Student: The target is a ribonuclease P protein component from Spirochaetes bacterium DG_61: MHGKKGEIFSRKERIGKQEDIKRLFERGSRYHSKQYTLILLENDLDRLRLAVSMRRKIGGSAVRNYEKRVCREFFRREQGRFGKGFDVLIIVKERTDNFHSSYAALRGLFNRGFHSYLTVHET

The starting binder is: MTESEKIVASILEDMFILVGILDDDDEKVLYNLLEEFKEGGIEAARKLLEEFKKEYVGAMLELIYKLFEKMFKELTEEEFSEIADKTISFIEQ

This is the structural model for those sequences.
Amino acid sequence: MHGKKGEIFSRKERIGKQEDIKRLFERGSRYHSKQYTLILLENDLDRLRLAVSMRRKIGGSAVRNYEKRVCREFFRREQGRFGKGFDVLIIVKERTDNFHSSYAALRGLFNRGFHSYLTVHET
Amino acid sequence: MTESEKIVASILEDMFILVGILDDDDEKVLYNLLEEFKEGGIEAARKLLEEFKKEYVGAMLELIYKLFEKMFKELTEEEFSEIADKTISFIEQ
Repeated sequence: MHGKKGEIFSRKERIGKQEDIKRLFERGSRYHSKQYTLILLENDLDRLRLAVSMRRKIGGSAVRNYEKRVCREFFRREQGRFGKGFDVLIIVKERTDNFHSSYAALRGLFNRGFHSYLTVHET
Repeated sequence: MTESEKIVASILEDMFILVGILDDDDEKVLYNLLEEFKEGGIEAARKLLEEFKKEYVGAMLELIYKLFEKMFKELTEEEFSEIADKTISFIEQ
């Protein structure tokens, strides 16, 4: 549709259905860090899709909204690096102390996760 | 790790991921099943699970039901109790 090189988080980049989250839980490849769990699963779409989840007790709505924004901003900036055709679930396990530290943690986790995935699933 | 320890660790990972993705209503279903186990043991939890399966339908609930059926099949009562205690603690804290 658009040939623009924008890192835009749109409705097409969201995982909206619980059935898709269920498939990620059941079939996805799991990668862990202290702050985040990453779950990856190939989809049959020509795009990456993202869901961000966290348990209720991580904090109130302001905290939870901020954590979603950190993950979505990372995804918006970096999605061009990881190819297309994946559903991606990020589970936030700890609050962000520093945006740049969390961004680096996400980048390290995504690098490790996609590298490990592609090594196991020959392209 | 022994085979038994690997199974317990895998189920516990599933529990912690579930707590991270369930909404409040579905988390209550998980919590109630774990509390029923603590109050009345495996048979009480099994009976409540079958009642919930008739009353509540949803994709996330199916994950809960499958996980409990796996626990009934594969775990000793001691292992079930360990997972229940840790998961309840995680939900409450």

How does it sit?

Tutor: Binder helices 1 and 4 lay nonpolar side chains around target Phe25, while acidic groups pair with target Lys22, Arg30 and Arg56. Every structure and outcome here is computed, not measured. Each round modifies the reference, meaning the best binder so far.

Student: What does p.Asp24Tyr do?

Tutor: Predicted affinity falls sharply. Asp24, in helix 2, forms a salt bridge with target Arg56, which uncharged tyrosine cannot keep. The variant has no reliable placement, so its new contacts are unknown.

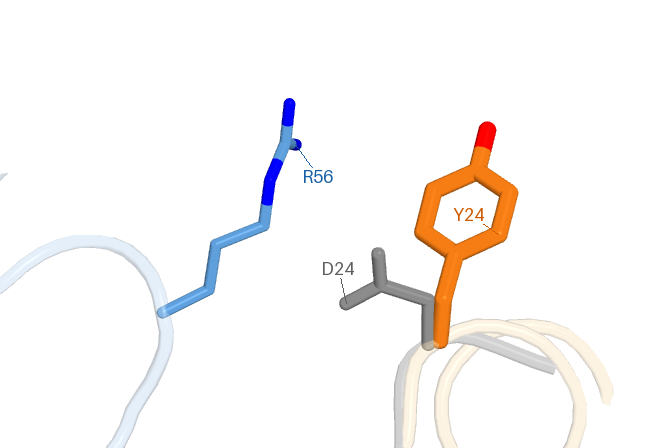
p.Asp24Tyr overlaid on the earlier pose near target Arg56, with the old side chain gray, the new orange and the target blue. The close-ups each come from a single predicted structure, whose polar contacts are dashed; some don't hold up in repeat predictions, and the text doesn't count them.

Student: And p.Glu13Arg, p.Ile17Glu and p.Ala59Trp together?

Tutor: They score far below the reference, with no dependable pose. In helix 1, Glu13 pairs with target Arg30, and Ile17 lies against target Phe25, Arg30, Ile39 and Ile91. Ala59, in helix 4, meets target Gln18, Glu19 and Lys22. Repulsion, buried charge or crowding could each be responsible.

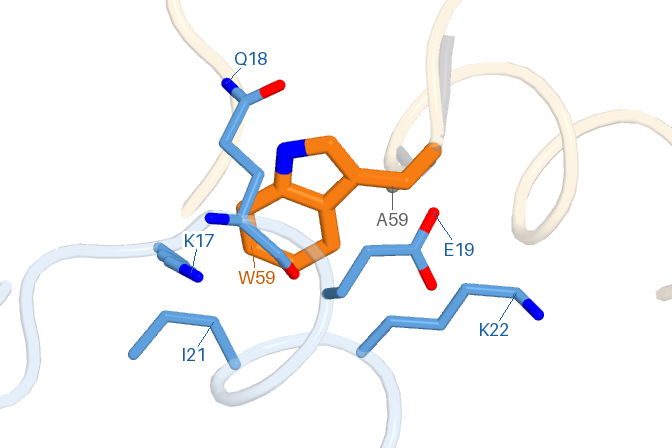
p.Ala59Trp overlaid on the earlier pose near target Gln18, Glu19 and Lys22.

Student: What about p.Val19Glu, in helix 1?

Tutor: Predicted binding is much weaker. Both side chains touch target Arg55, but glutamate forms no salt bridge. Binder Phe16 gains contacts, while Gly20 loses its backbone hydrogen bond to target Met54, and binder Ile21 leaves target Ser53 and Ile91. The helix seems to sit less well.

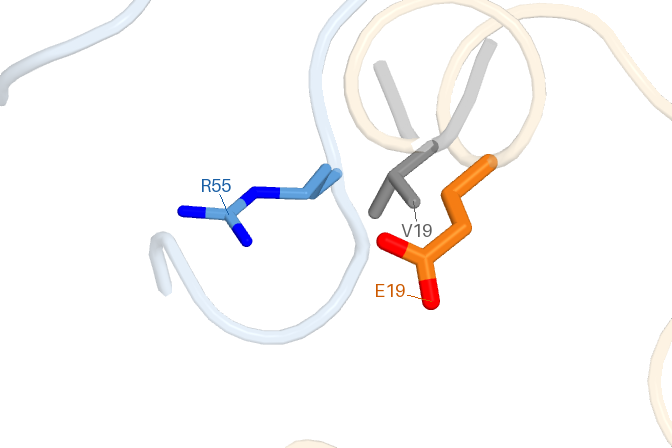
p.Val19Glu beside target Arg55.

Student: How do p.Lys54Glu and p.Leu61Ala fare?

Tutor: Computed binding goes up, and this becomes the reference. Neither position, in helices 3 and 4 respectively, steadily touches the target before or after. Binder Val19 eases off target Arg55, and binder Glu62 nears the like-charged target Glu19. These contacts don't explain the gain.

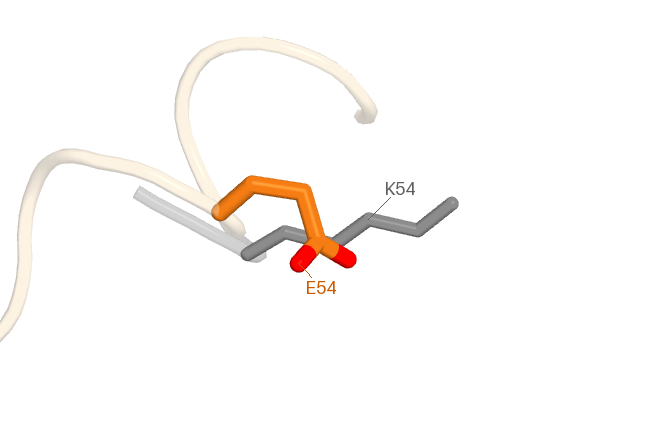
p.Lys54Glu, with no target residue close enough to draw.

Student: Suppose helix 1 takes p.Leu18Met and p.Ile21Leu.

Tutor: The pair is predicted to be strongly deleterious. Position 18 keeps target Phe25. So does position 21, but it trades target Ser53 and Ile91 for target Ile21 and Leu89, while binder Ile17 loses target Ile39. Shape may matter beyond hydrophobicity, though neither replacement is isolated.

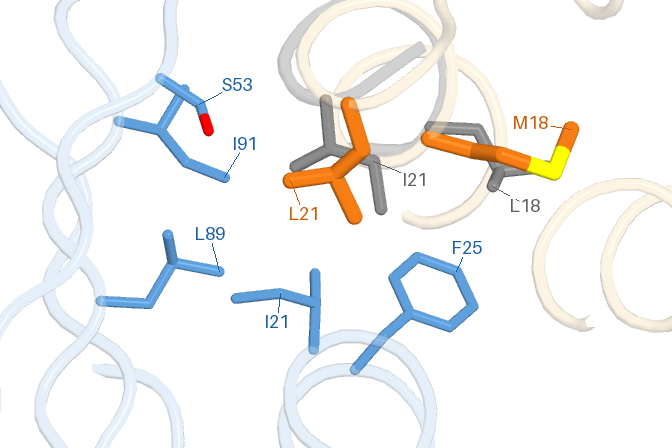
p.Ile21Leu and p.Leu18Met among target Ile21, Phe25, Ser53, Leu89 and Ile91.

Student: What follows from p.Asp24Thr with p.Glu27Asp, in helix 2?

Tutor: A steep fall in predicted affinity. Both original acids pair with target Arg56. Asp27 still does, but Thr24 has no steady contact, and binder Gly20 loses its bond to target Met54. As with tyrosine, losing the charge at 24 is a plausible cause.

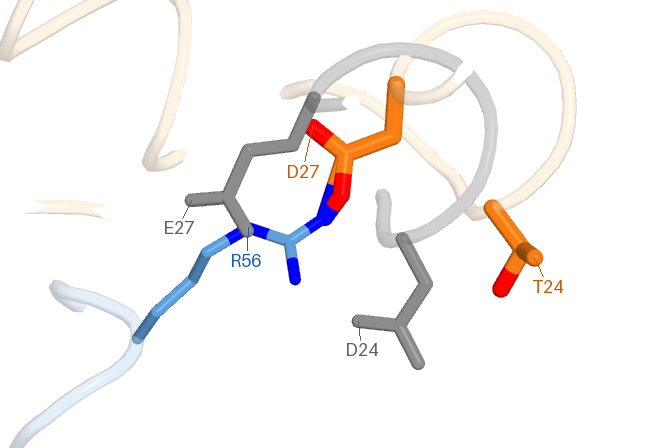
p.Glu27Asp and p.Asp24Thr beside target Arg56.

Student: And p.Gly20Glu, p.Met60Ser and p.Lys66Asp?

Tutor: Computed binding goes far down, and the placement is uncertain. Glutamate adds bulk where helix 1 meets the backbone of target Met54. In helix 4, serine is too short to replace Met60 against target Gln18, Ile21 and Lys22, and aspartate cannot pair with target Glu26 as Lys66 does. Their effects cannot be separated.

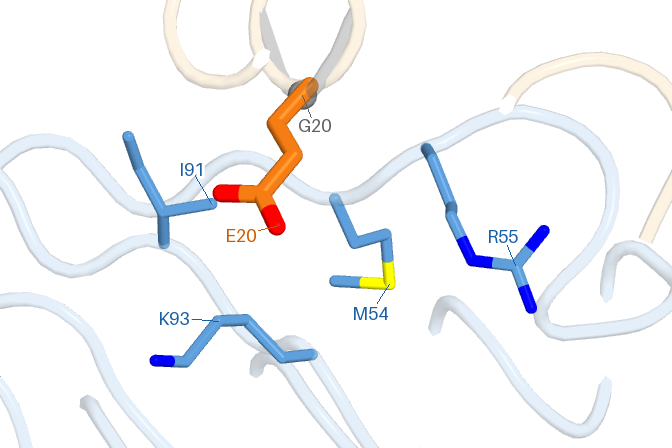
p.Gly20Glu overlaid on the earlier pose near target Met54, Arg55, Ile91 and Lys93.

Student: What of p.Ile21Ser, p.Asp24Gln and p.Ile91Tyr?

Tutor: This variant scores well below the reference, by a wide margin, and finds no trustworthy pose. Serine removes nonpolar surface facing target Phe25, and glutamine removes the charge facing target Arg56. Binder Ile91, in helix 5, only grazes target Lys57, so I suspect the other two more.

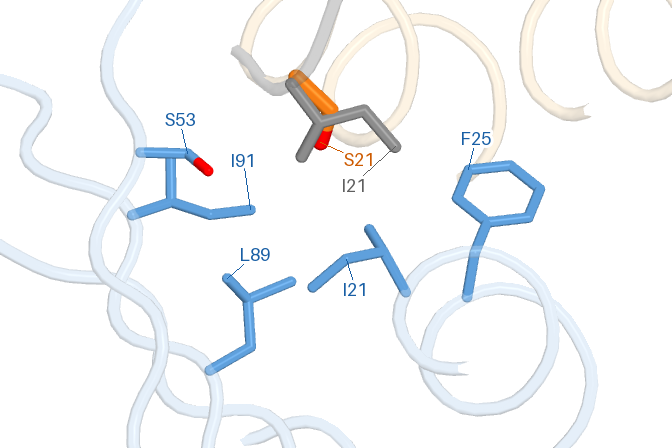
p.Ile21Ser overlaid on the earlier pose near target Phe25, Ser53 and Ile91.

Student: How does p.Met60Leu do alone?

Tutor: Predicted binding is weaker. Leucine keeps target Gln18 and Ile21 but loses Lys22. The binder shifts, and its Ile17 leaves target Ile39. Methionine's longer, flexible chain probably fits better.

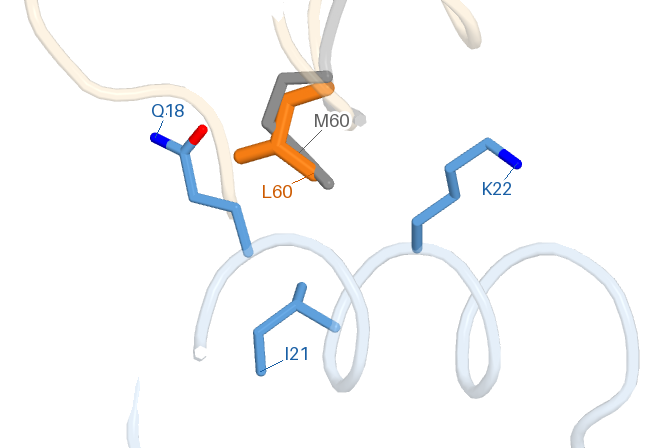
p.Met60Leu near target Gln18, Ile21 and Lys22, with the old binder overlaid on the new pose.

Student: And p.Ile21Met?

Tutor: Predicted affinity falls a long way. Methionine keeps target Phe25 but exchanges Ser53 and Ile91 for Leu89, and binder Met60 loses target Ile21. This isolated replacement suggests that isoleucine's branched shape matters.

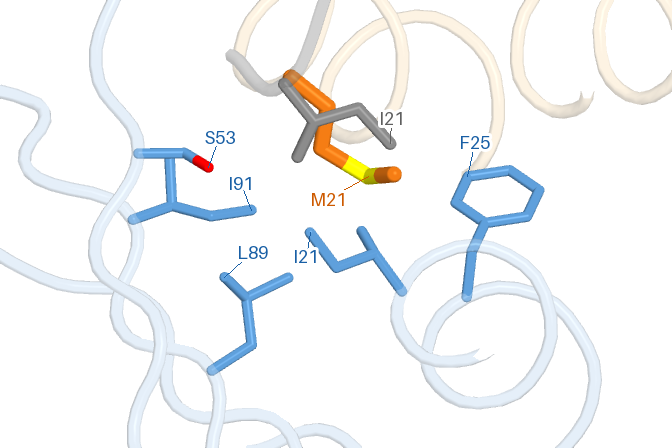
p.Ile21Met among target Ile21, Phe25, Ser53, Leu89 and Ile91.

Student: What if p.Val19Tyr and p.Ala59Tyr accompany p.Ile21Met?

Tutor: Predicted binding is far weaker than the reference's, with no credible pose. Val19 only brushes target Arg55, and Ala59 sits close against the target's helix, where a ring might crowd. Met21 is costly alone, so the tyrosines cannot be judged.

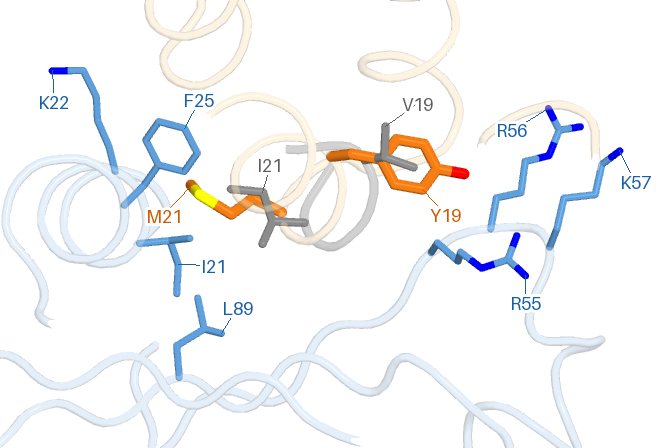
p.Ile21Met and p.Val19Tyr overlaid on the earlier pose near target Phe25 and Arg55.

Student: Consider p.Glu13Ser, p.Glu27Asn and p.Phe90Met.

Tutor: Computed binding goes down steeply, leaving the pose unresolved. The acids pairing with target Arg30 and Arg56 become neutral, and helix 5 loses the ring resting on target Arg55. Any of these losses could contribute.

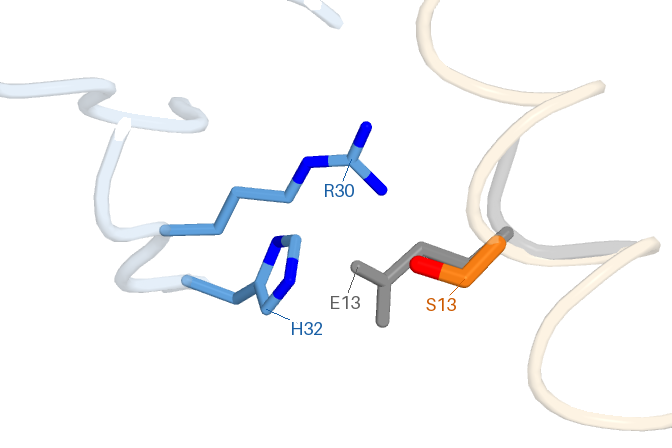
p.Glu13Ser overlaid on the earlier pose near target Arg30 and His32.

Student: How about p.Glu13Asp, p.Asp23Glu and p.Val57Thr?

Tutor: The combination is predicted to be beneficial and becomes the reference. Asp13 keeps the salt bridge to target Arg30 and hydrogen-bonds to target His32, which Glu13 simply rests against. Loop positions 23 and 57 show no steady contact here, and binder Glu62 moves away from target Glu19. The shorter acid may help, but it isn't isolated.

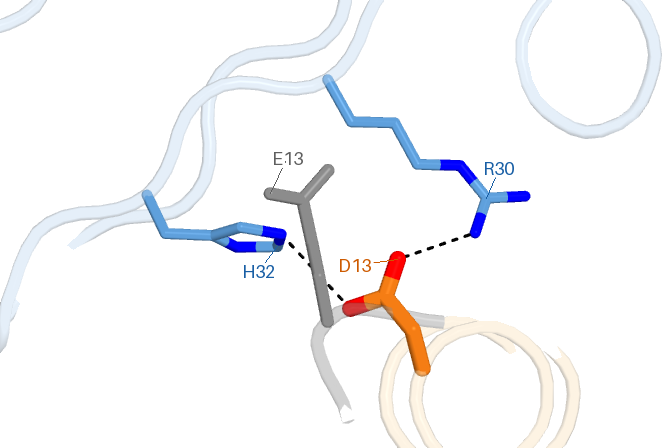
p.Glu13Asp beside target Arg30 and His32.

Student: What does p.Leu63Ala do?

Tutor: It scores far below the reference and cannot be placed reliably. Leu63, in helix 4, covers target Lys22, Phe25 and Glu26. Alanine presumably leaves a gap there.

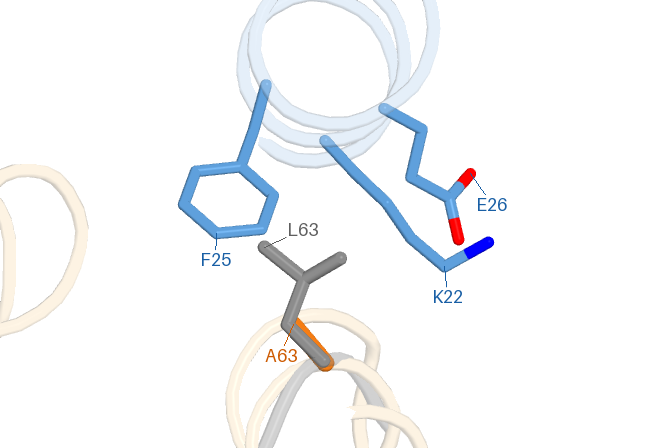
p.Leu63Ala overlaid on the earlier pose near target Lys22, Phe25 and Glu26.

Student: And its neighbour, with p.Glu62Ile?

Tutor: That is predicted to be neutral, so Glu62 stays. Isoleucine loses the salt bridge to target Lys22 but still lies against it, suggesting this charge pair is dispensable.

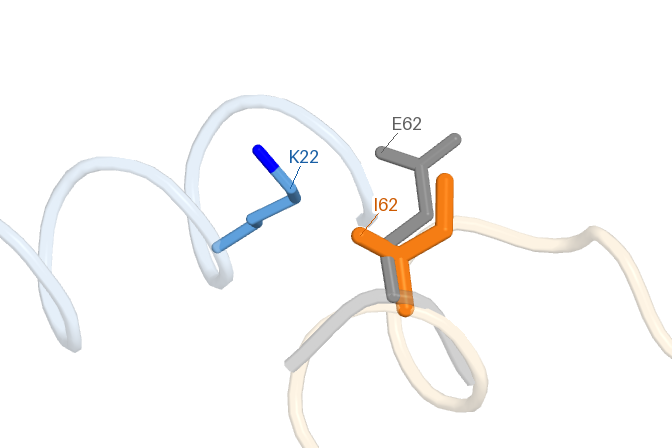
p.Glu62Ile beside target Lys22.

Student: What happens with p.Gly20Ser?

Tutor: Predicted affinity rises, and Ser20 is carried forward. In the preceding reference, glycine only skims the target. Serine makes the backbone hydrogen bond to target Met54 and nestles against Met54 and Ile91, although binder Ile21 loses target Ile91. A small side chain apparently fills spare room.

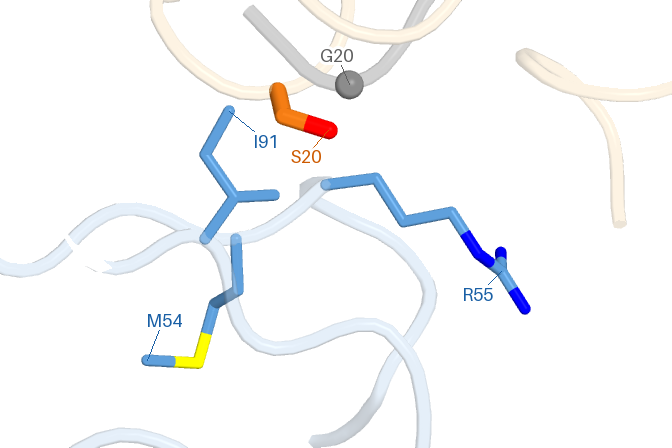
p.Gly20Ser beside target Met54, Arg55 and Ile91.

Student: And p.Glu23Lys, in the loop?

Tutor: Computed binding is about unchanged, and Glu23 remains. In the current reference it pairs with target Arg14, whereas lysine makes no steady contact. That bridge seems to add little.

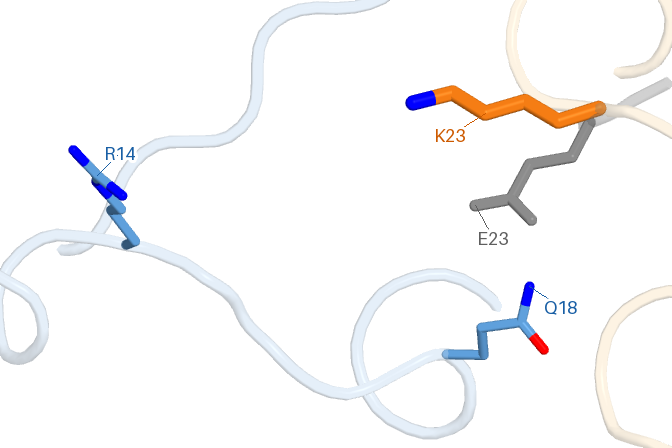
p.Glu23Lys near target Arg14 and Gln18.

Student: What about p.Asp25Ala, in helix 2?

Tutor: It scores level with the reference and isn't kept. Aspartate grazes target Arg11, and alanine just brushes target Glu7, Ile8 and Arg11. Binder Val29 gains contact with target Ile8, without evident benefit.

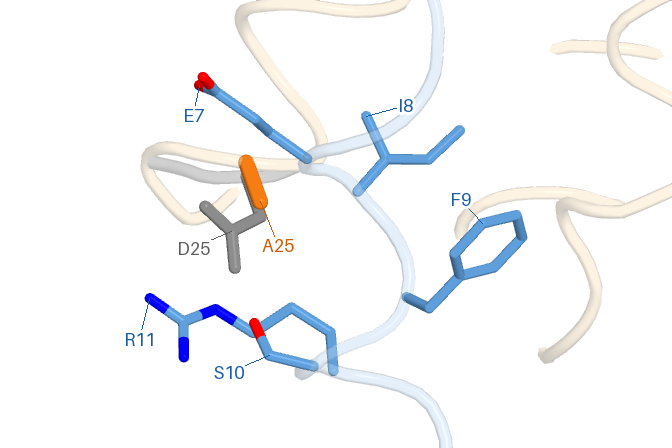
p.Asp25Ala near target Glu7, Ile8 and Arg11.

Student: Which design is best overall?

Tutor: The one carrying p.Glu13Asp, p.Gly20Ser, p.Asp23Glu, p.Lys54Glu, p.Val57Thr and p.Leu61Ala. Its predicted binding is much stronger than at the start, and its interface is confidently modelled.

Its sequence is: MTESEKIVASILDDMFILVSILEDDDEKVLYNLLEEFKEGGIEAARKLLEEFKEEYTGAMAELIYKLFEKMFKELTEEEFSEIADKTISFIEQ

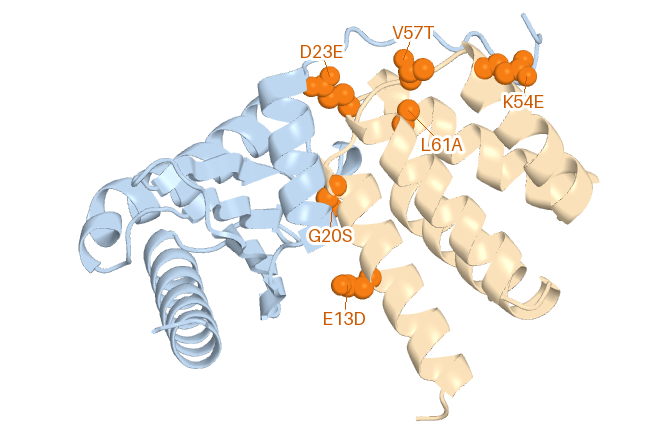
The final complex, with the target pale blue, the binder pale orange and side chains differing from the start as orange spheres.

Student: So what does this target want?

Tutor: The predictions favor a closely fitted nonpolar patch around target Phe25, made by binder Ile17, Leu18, Ile21 and Leu63, with Met60 alongside. Single replacements support isoleucine at 21, methionine at 60 and leucine at 63. They also favor serine over glycine at 20, against target Met54.

Around that patch, the favored designs keep an acid at 13 for target Arg30 and acids at 24 and 27 for target Arg56, with the clearest evidence for Asp24. The charges at 23, 25 and 62 look optional. Avoid reshaping or shrinking the central nonpolar side chains, neutralizing position 24 or putting glutamate at 19. Large rings at 59 are suspect, though tried only in combinations.